Designing an antibody Fv against a diguanylate cyclase domain

The target is a diguanylate cyclase domain-containing protein from Gammaproteobacteria; such domains make the bacterial signalling molecule cyclic di-GMP. The binder is an antibody Fv, a VH paired with a VL, numbered sequentially along each chain. No laboratory measurement stands behind any structure or outcome here: a structure prediction model built the complexes, and its interface score was used to call each effect.

Target: AHDSLTGLPNRVTFNELLDQSIKLARRDQSKCAVLFIDLDRFKIINDSLGHAAGDLLLVETSRRLRACLAESDVVARFGGDEFVVILN

Starting design: VH: QVQLVQSGAEVKKPGSSVKVSCKASGGSISDGLSRTSWVRQAPGQGLEWMGGIFPYFGTANYAQKFQGRVTITADESTSTAYMELSSLRSEDTAVYYCARNIFSGIMAVWGQGTTVTVSS VL: DIQMTQSPSSVSTSVGDRVTITCRASQDINDYLAWYQQKPGKAPKLLIYDATVLQSGVPSRFSGSGSGTDFTLTISTLQPEDFATYYCQQDDSKPWTFGGGTKVDIK

The two are predicted to dock like this:
């Protein structure tokens, strides 16, 4: 299941992937990290530039976050203006 | 499953402050990665989100309406979140709920509510 | 802020009836919408999130539909314990806002 705007895993899928990452880290005696990312002033972008601009910001943010991460890492849309990342 | 227990009812005078606590118990490790939100409900009225905090990170967000009057904090050692509302007015008379979010803003588990009455 | 408009504000109905409650967002919120049930003197209880996903432990007579701006909560066969006030809530954009509520009363 994926978020239709960004193509990222949705928040339900994120929970499944987080559980999987925790299990793998325990098995391998390693660690994973979780990052929460909140877009500052997203409402102002929507209010001043319109919702199409806000949507473009979300799409570009998702692209840049994905580009910064390894294949084993996960980025997901957690809410309308929030993203979460699992670093394995 | 996590359970949320709030502090008891309060009667306050206008201009004063109130601090409501919300103690979490139970739940899984992934519950600790969830935001705790504060929502109020004036008598006979609907629900209004005030703000929230990620207890492990200490990062708080506030609805603009309450910015400057509300402070949301957490003490991880006691698994307790707090909401303090200052400069109280009669319009602040309400039941104040804490809730543990799943995902961003979906409030899956709620405390029992704390009635705050502001009267002269 | 995203305004959430619920209708109707109240409905008088009987056990066994089908009840439909609507919620309209002032802008596209995708599927970032939840439904809550609240009984007098009690905290709200989550019924549905992401517009259509039934929360664990919630009876299957509850269902949600919609996306974008128009959303519906349906109770297919109303039970005595379903008389309550129902709220929609968006979590697309902060501040997270609730609809005004729909009171479902016995006729």

The starting design does not settle into a pose the model trusts, so its contacts with the target cannot be read. It is the first current lead, and each design below is compared with the lead of its moment.

1. Problem: What happens with phenylalanine in place of Leu33 in CDR-H1 of VH, together with serine in place of Asp91 in CDR-L3 of VL? One replacement swaps an aliphatic side chain for an aromatic one; the other removes a negative charge.
Solution: The pair is predicted to be harmful, and the starting design stays the current lead. Neither version has a dependable pose, so no contact explains the result, and the two replacements cannot be told apart.

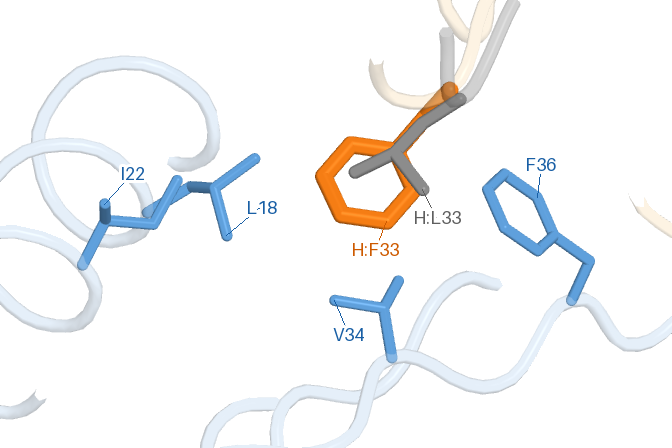
Phenylalanine in place of VH Leu33, with the old side chain gray, the new one orange and target residues Leu18, Ile22, Val34 and Phe36 blue. Throughout, dashed lines are the polar contacts of just the one model drawn; the text goes by what most predictions agree on, which may be fewer bonds.

2. Problem: Can four replacements work together: tyrosine in place of Phe57 in CDR-H2, glutamine in place of Phe103 and leucine in place of Ser104 in CDR-H3 of VH, and histidine in place of Asp92 in CDR-L3 of VL?
Solution: Together they are predicted to be harmful, so the lead is unchanged. The chemistry shifts in several directions at once: Phe103 loses its aromatic ring, Ser104 becomes bulky and greasy, and Asp92 loses its negative charge. Without a reliable pose, the blame cannot be assigned.

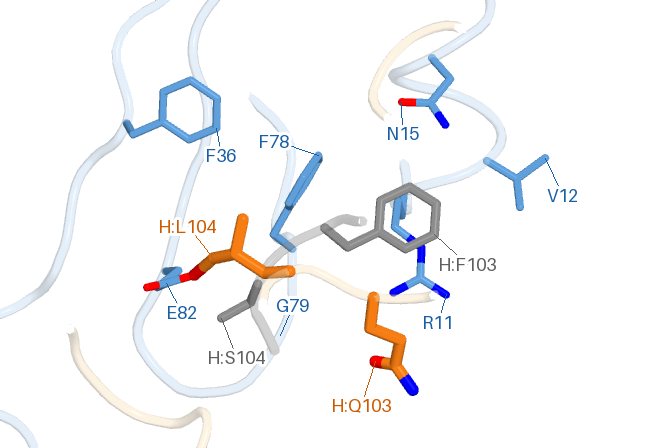
Leucine in place of VH Ser104 and glutamine in place of VH Phe103, near target residues Arg11, Val12, Asn15, Phe36, Phe78, Gly79 and Glu82.

3. Problem: Does VH position 33 need its size? Here alanine in place of Leu33 is the only replacement, trimming the CDR-H1 side chain to a single methyl group.
Solution: This design is predicted to be harmful, and the starting design remains the current lead. Lost nonpolar bulk may be the reason, but that is only an inference, since the contacts are unresolved before and after.

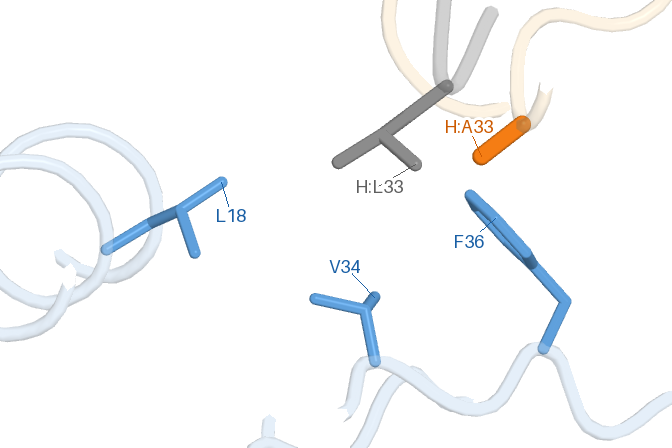
Alanine in place of VH Leu33, near target residues Leu18, Val34 and Phe36.

4. Problem: Is the aromatic ring at VL position 32 dispensable? The design places leucine in place of Tyr32 in CDR-L1, giving up both the ring and its hydroxyl.
Solution: On this starting design the replacement is predicted to be harmful, and it is not carried forward. Leucine cannot hydrogen-bond through its side chain as tyrosine can, but no trusted pose shows whether that matters here.

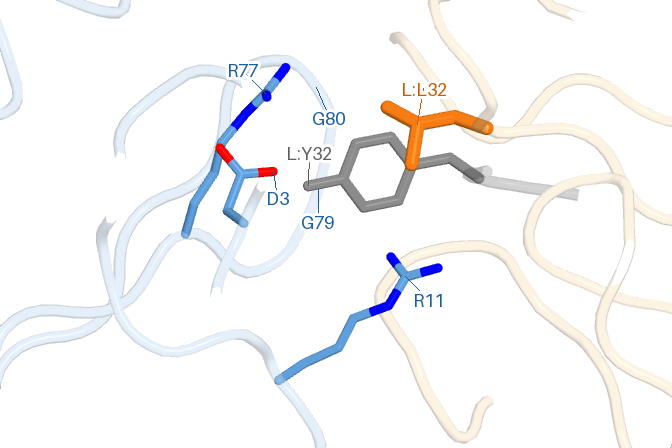
Leucine in place of VL Tyr32, near target residues Asp3, Arg11, Arg77, Gly79 and Gly80.

5. Problem: What does serine in place of Asp91 in CDR-L3 of VL do when it is made alone?
Solution: It, too, is predicted to be harmful, so Asp91 stays in the lead. Serine is polar but uncharged, which suggests that the negative charge is useful; the contacts cannot yet confirm it.

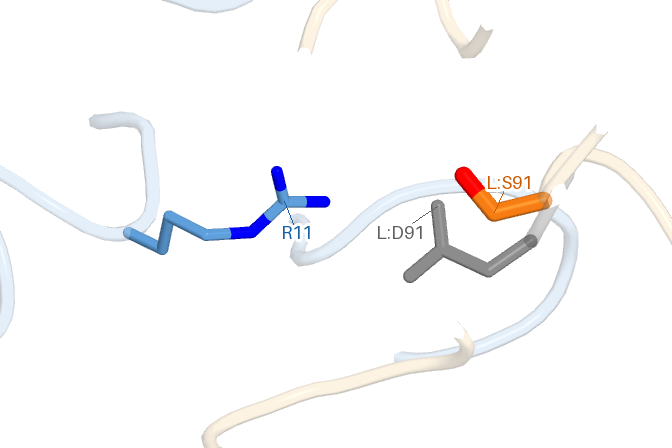
Serine in place of VL Asp91, near target residue Arg11.

6. Problem: Can two charges be removed at once, with threonine in place of Arg35 in CDR-H1 of VH and asparagine in place of Asp92 in CDR-L3 of VL?
Solution: The combination is predicted to be harmful, and the lead does not move. One positive and one negative charge disappear, either of which could matter. With no dependable pose and no single replacement to compare, the cause stays open.

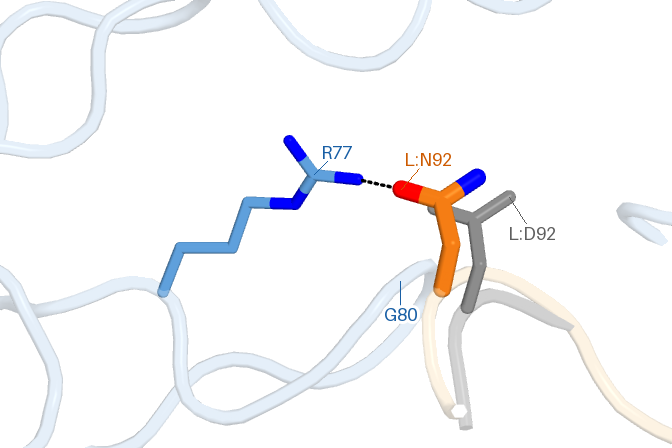
Asparagine in place of VL Asp92, near target residues Arg77 and Gly80.

7. Problem: Ser104 lies in CDR-H3 of VH. What if it loses only its hydroxyl, with alanine in place of Ser104?
Solution: The replacement is predicted to be helpful, and this design becomes the current lead. Contacts can now be read: Ala104 packs against the target's Phe78, and their backbones share a hydrogen bond. A small nonpolar side chain plausibly suits this aromatic neighbour, though the old serine contacts are unknown.

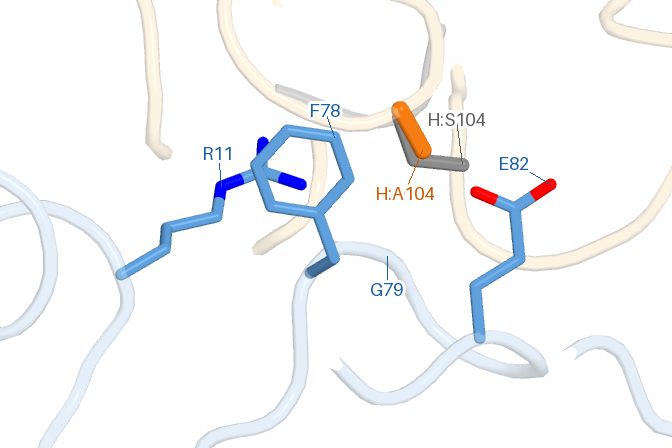
Alanine in place of VH Ser104, near target residues Arg11, Phe78, Gly79 and Glu82.

8. Problem: Ser93 sits in CDR-L3 of VL. Would a long, positively charged side chain do more there, with arginine in place of Ser93?
Solution: Yes, this is predicted to be helpful, and the new design takes over as the current lead. Ser93 only grazes the target's Asp81. Arg93 packs against Phe42 and His51, hydrogen-bonds to Asn46 and forms a salt bridge with Asp55. That opposite charge probably outweighs the nearby like charge of Arg77 and a few contacts lost elsewhere.

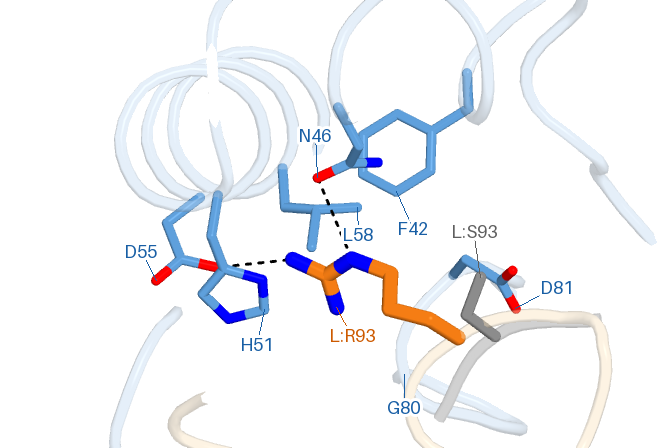
Arginine in place of VL Ser93, near target residues Phe42, Asn46, His51, Asp55, Leu58, Gly80 and Asp81.

9. Problem: Must the CDR-H2 residue Phe57 of VH be aromatic? The test is leucine in place of Phe57.
Solution: The replacement is predicted to be harmless, with no real change, so the lead keeps Phe57. Both side chains pack against the target's Phe36, which suggests that a nonpolar surface is enough here.

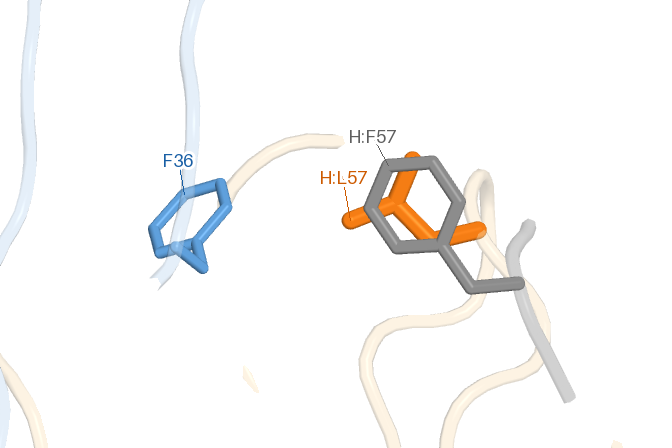
Leucine in place of VH Phe57, near target residue Phe36.

10. Problem: Two CDR-H2 positions of VH change together: lysine in place of Phe54 and threonine in place of Ala60. Can a charged side chain take over from an aromatic one?
Solution: The pair is predicted to be helpful and becomes the current lead. Yet the contacts do not explain the gain. Phe54 packs against the target's Phe36 and Phe78, while Lys54 keeps only Phe36; position 60 has no steady contact either way. The credit belongs to the pair.

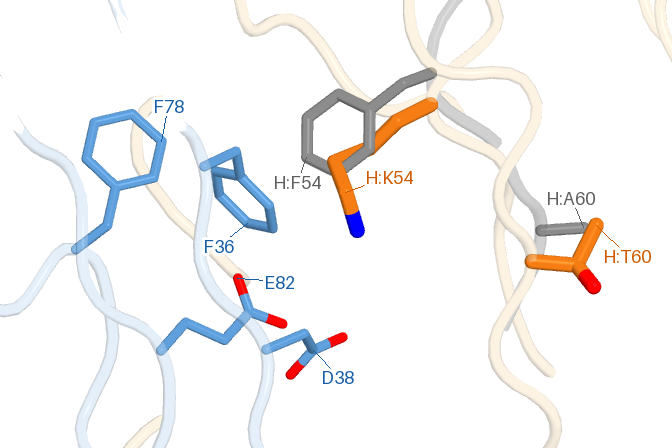
Lysine in place of VH Phe54 and threonine in place of VH Ala60, near target residues Phe36, Asp38, Phe78 and Glu82.

11. Problem: Thr59 in CDR-H2 of VH makes no steady contact with the target. Is there something to gain from isoleucine in place of Thr59?
Solution: On the contrary, the replacement is predicted to be harmful, and the lead keeps Thr59. Ile59 does gain packing against the target's Phe36, but Ala104 of VH loses its packing on Phe78 and Lys94 of VL loses its packing on Glu82. The new contact apparently does not repay those losses.

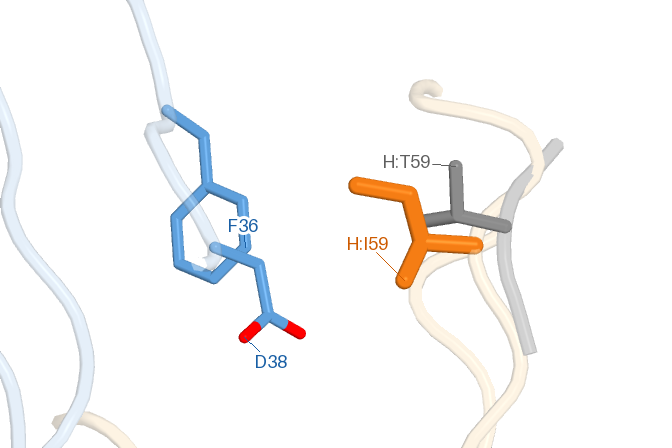
Isoleucine in place of VH Thr59, near target residues Phe36 and Asp38.

12. Problem: What does one extra carbon do in CDR-L2 of VL, with isoleucine in place of Val53?
Solution: Very little: the replacement is predicted to be harmless, and the lead stays as it is. Val53 has no steady contact, and Ile53 just brushes the target's Val12.

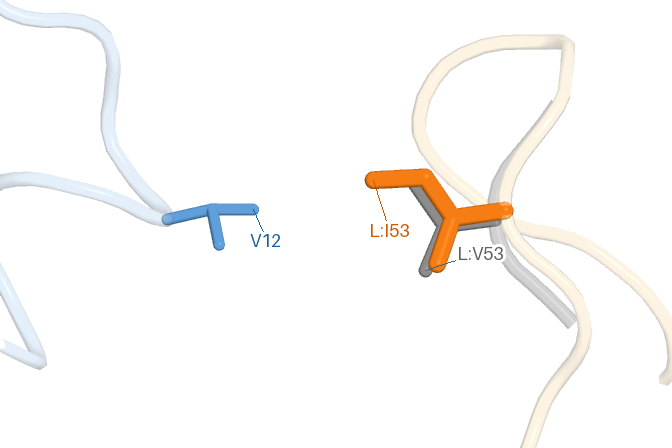
Isoleucine in place of VL Val53, near target residue Val12.

13. Problem: Four replacements arrive together: alanine in place of Gly32 in CDR-H1 of VH, and in VL threonine in place of Asp28 and leucine in place of Tyr32, both in CDR-L1, plus isoleucine in place of Val53 in CDR-L2. Do they combine well?
Solution: As a set they are predicted to be helpful, and this design becomes the current lead. The direct changes look unpromising: Tyr32 gives up a hydrogen bond to the target's Asp3 and solid packing, leaving Leu32 with light touches, while position 28 keeps its backbone hydrogen bond to His51. Elsewhere, Lys54 of VH gains salt bridges with Asp38 and Glu82, which may account for the gain. No single replacement can claim it.

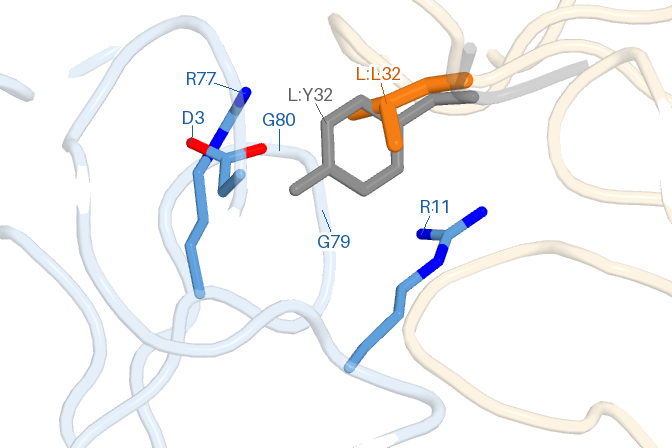
Leucine in place of VL Tyr32, near target residues Asp3, Arg11, Arg77, Gly79 and Gly80.

14. Problem: Does the positive charge in CDR-H2 of VH have to be a lysine? The design tries arginine in place of Lys54.
Solution: The swap is predicted to be harmless, and the lead retains Lys54. Lysine bridges both Asp38 and Glu82 of the target; arginine keeps the salt bridge with Glu82, loses the one with Asp38 and packs against Phe36. These changes seem to balance out.

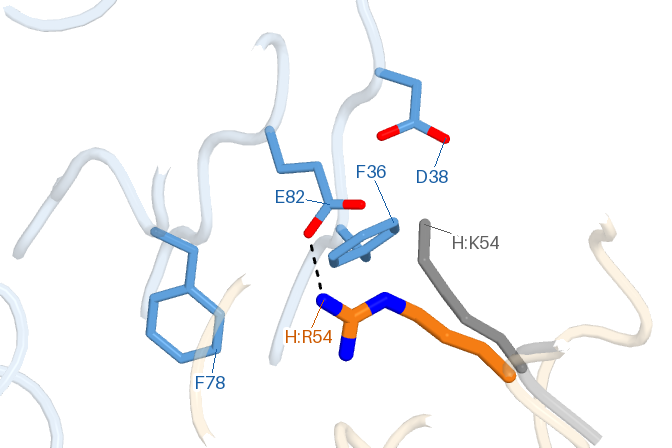
Arginine in place of VH Lys54, near target residues Phe36, Asp38, Phe78 and Glu82.

15. Problem: How tolerant is CDR-H3 of VH to two neighbouring changes, methionine in place of Phe103 and glycine in place of Ala104?
Solution: Not at all, it seems: the pair is predicted to be very harmful, and the lead is kept. Phe103 packs against the target's Arg11, Val12 and Phe78; Met103 exchanges Phe78 for Asn15. Ala104 has a backbone hydrogen bond with Phe78 and packs on Gly79, whereas Gly104 has only faint contacts. Lost nonpolar contact is a likely cause, but the two shares cannot be separated.

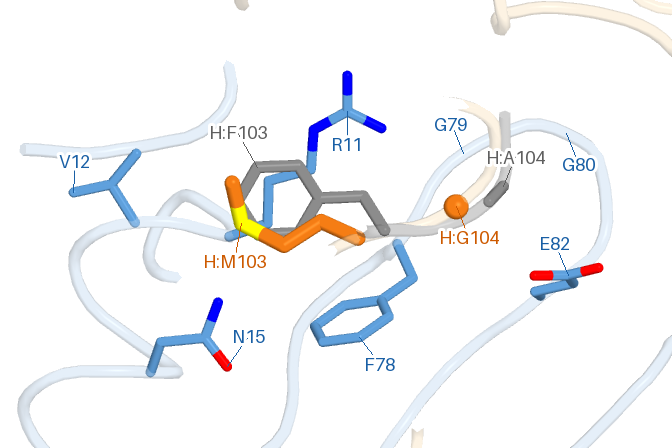
Methionine in place of VH Phe103 and glycine in place of VH Ala104, near target residues Arg11, Val12, Asn15, Phe78, Gly79, Gly80 and Glu82.

16. Problem: What follows from a small polar side chain in CDR-H1 of VH, with serine in place of Leu33?
Solution: In this context the replacement is predicted to be harmless, though the lead keeps Leu33. Leu33 packs against the target's Leu18 and Phe36, and Ser33 merely skims Phe36. That packing evidently adds little to the prediction here.

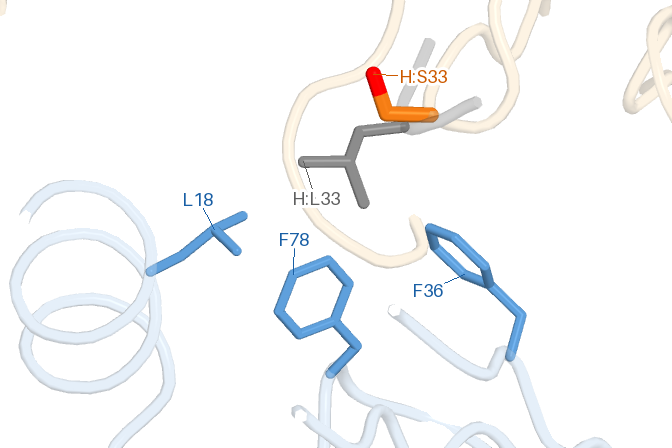
Serine in place of VH Leu33, near target residues Leu18, Phe36 and Phe78.

17. Problem: How much rests on Arg93 in CDR-L3 of VL? The design puts serine in place of Arg93 and changes nothing else.
Solution: A great deal: the replacement is predicted to be very harmful, and Arg93 stays. It packs against the target's Phe42, Asn46 and His51, hydrogen-bonds to Asn46 and to the backbone of His51, and forms a salt bridge with Asp55. Ser93 has no steady contact, so the loss of charge and reach is the probable reason.

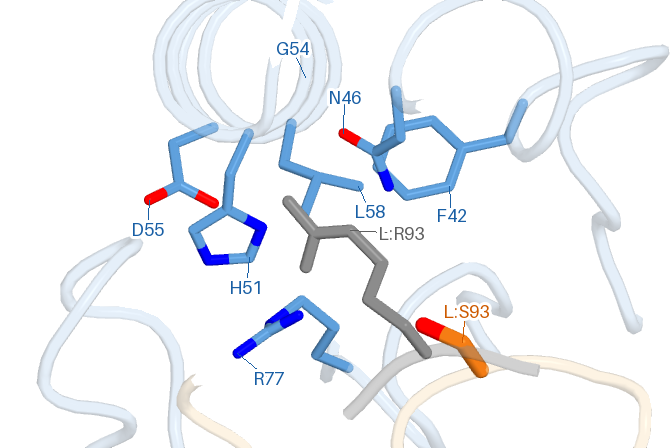
Serine in place of VL Arg93, near target residues Phe42, Asn46, His51, Gly54, Asp55, Leu58 and Arg77.

The overall best is the lead from design 13, predicted to be far better than the starting design. It carries Ala32, Lys54, Thr60 and Ala104 in VH, and Thr28, Leu32, Ile53 and Arg93 in VL.

Final design: VH: QVQLVQSGAEVKKPGSSVKVSCKASGGSISDALSRTSWVRQAPGQGLEWMGGIKPYFGTTNYAQKFQGRVTITADESTSTAYMELSSLRSEDTAVYYCARNIFAGIMAVWGQGTTVTVSS VL: DIQMTQSPSSVSTSVGDRVTITCRASQTINDLLAWYQQKPGKAPKLLIYDATILQSGVPSRFSGSGSGTDFTLTISTLQPEDFATYYCQQDDRKPWTFGGGTKVDIK

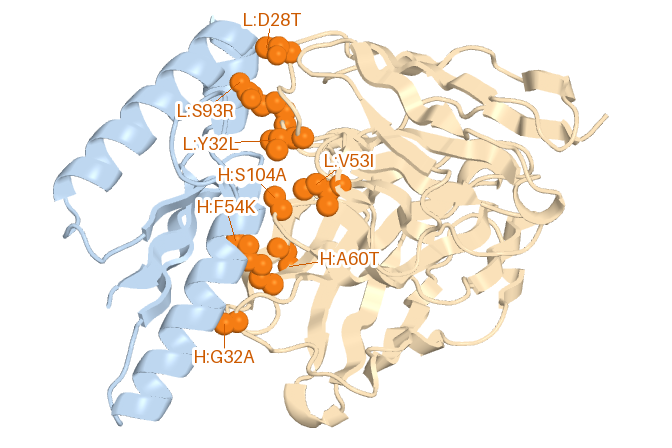
The whole final complex, with the target pale blue, the binder pale orange and the side chains that differ from the start as orange spheres.

What does this target want from a binder? The predictions favor, most clearly, a long, positive side chain at VL position 93: arginine reaches Asp55, Asn46 and His51, and serine is worse in both comparisons. At VH position 104 they favor small, nonpolar alanine beside Phe78 and Gly79. Serine is worse there, while leucine and glycine fail only in combinations. Phe103 next to it packs on Arg11, Val12 and Phe78 and is best kept, though its replacements were never tested alone.

VH position 54 suits a positive charge facing Asp38 and Glu82, and lysine and arginine serve about equally. Position 57 needs a nonpolar side chain against Phe36, either phenylalanine or leucine. In VL, Asp91 is worth keeping: it forms a salt bridge with Arg11, and losing its charge is predicted to hurt. Arg35 of VH and Asp92 of VL pair with Glu82 and Arg77, so keeping them is sensible, but their evidence comes from combined replacements.

Some advice depends on context. Replacing Leu33 of VH with alanine hurts the starting design, yet serine is harmless later; leucine at VL position 32 hurts alone but belongs to a helpful set. What to avoid is clearer: removing charges that pair with the target, and adding bulk at VH position 59, where a new contact comes with losses elsewhere.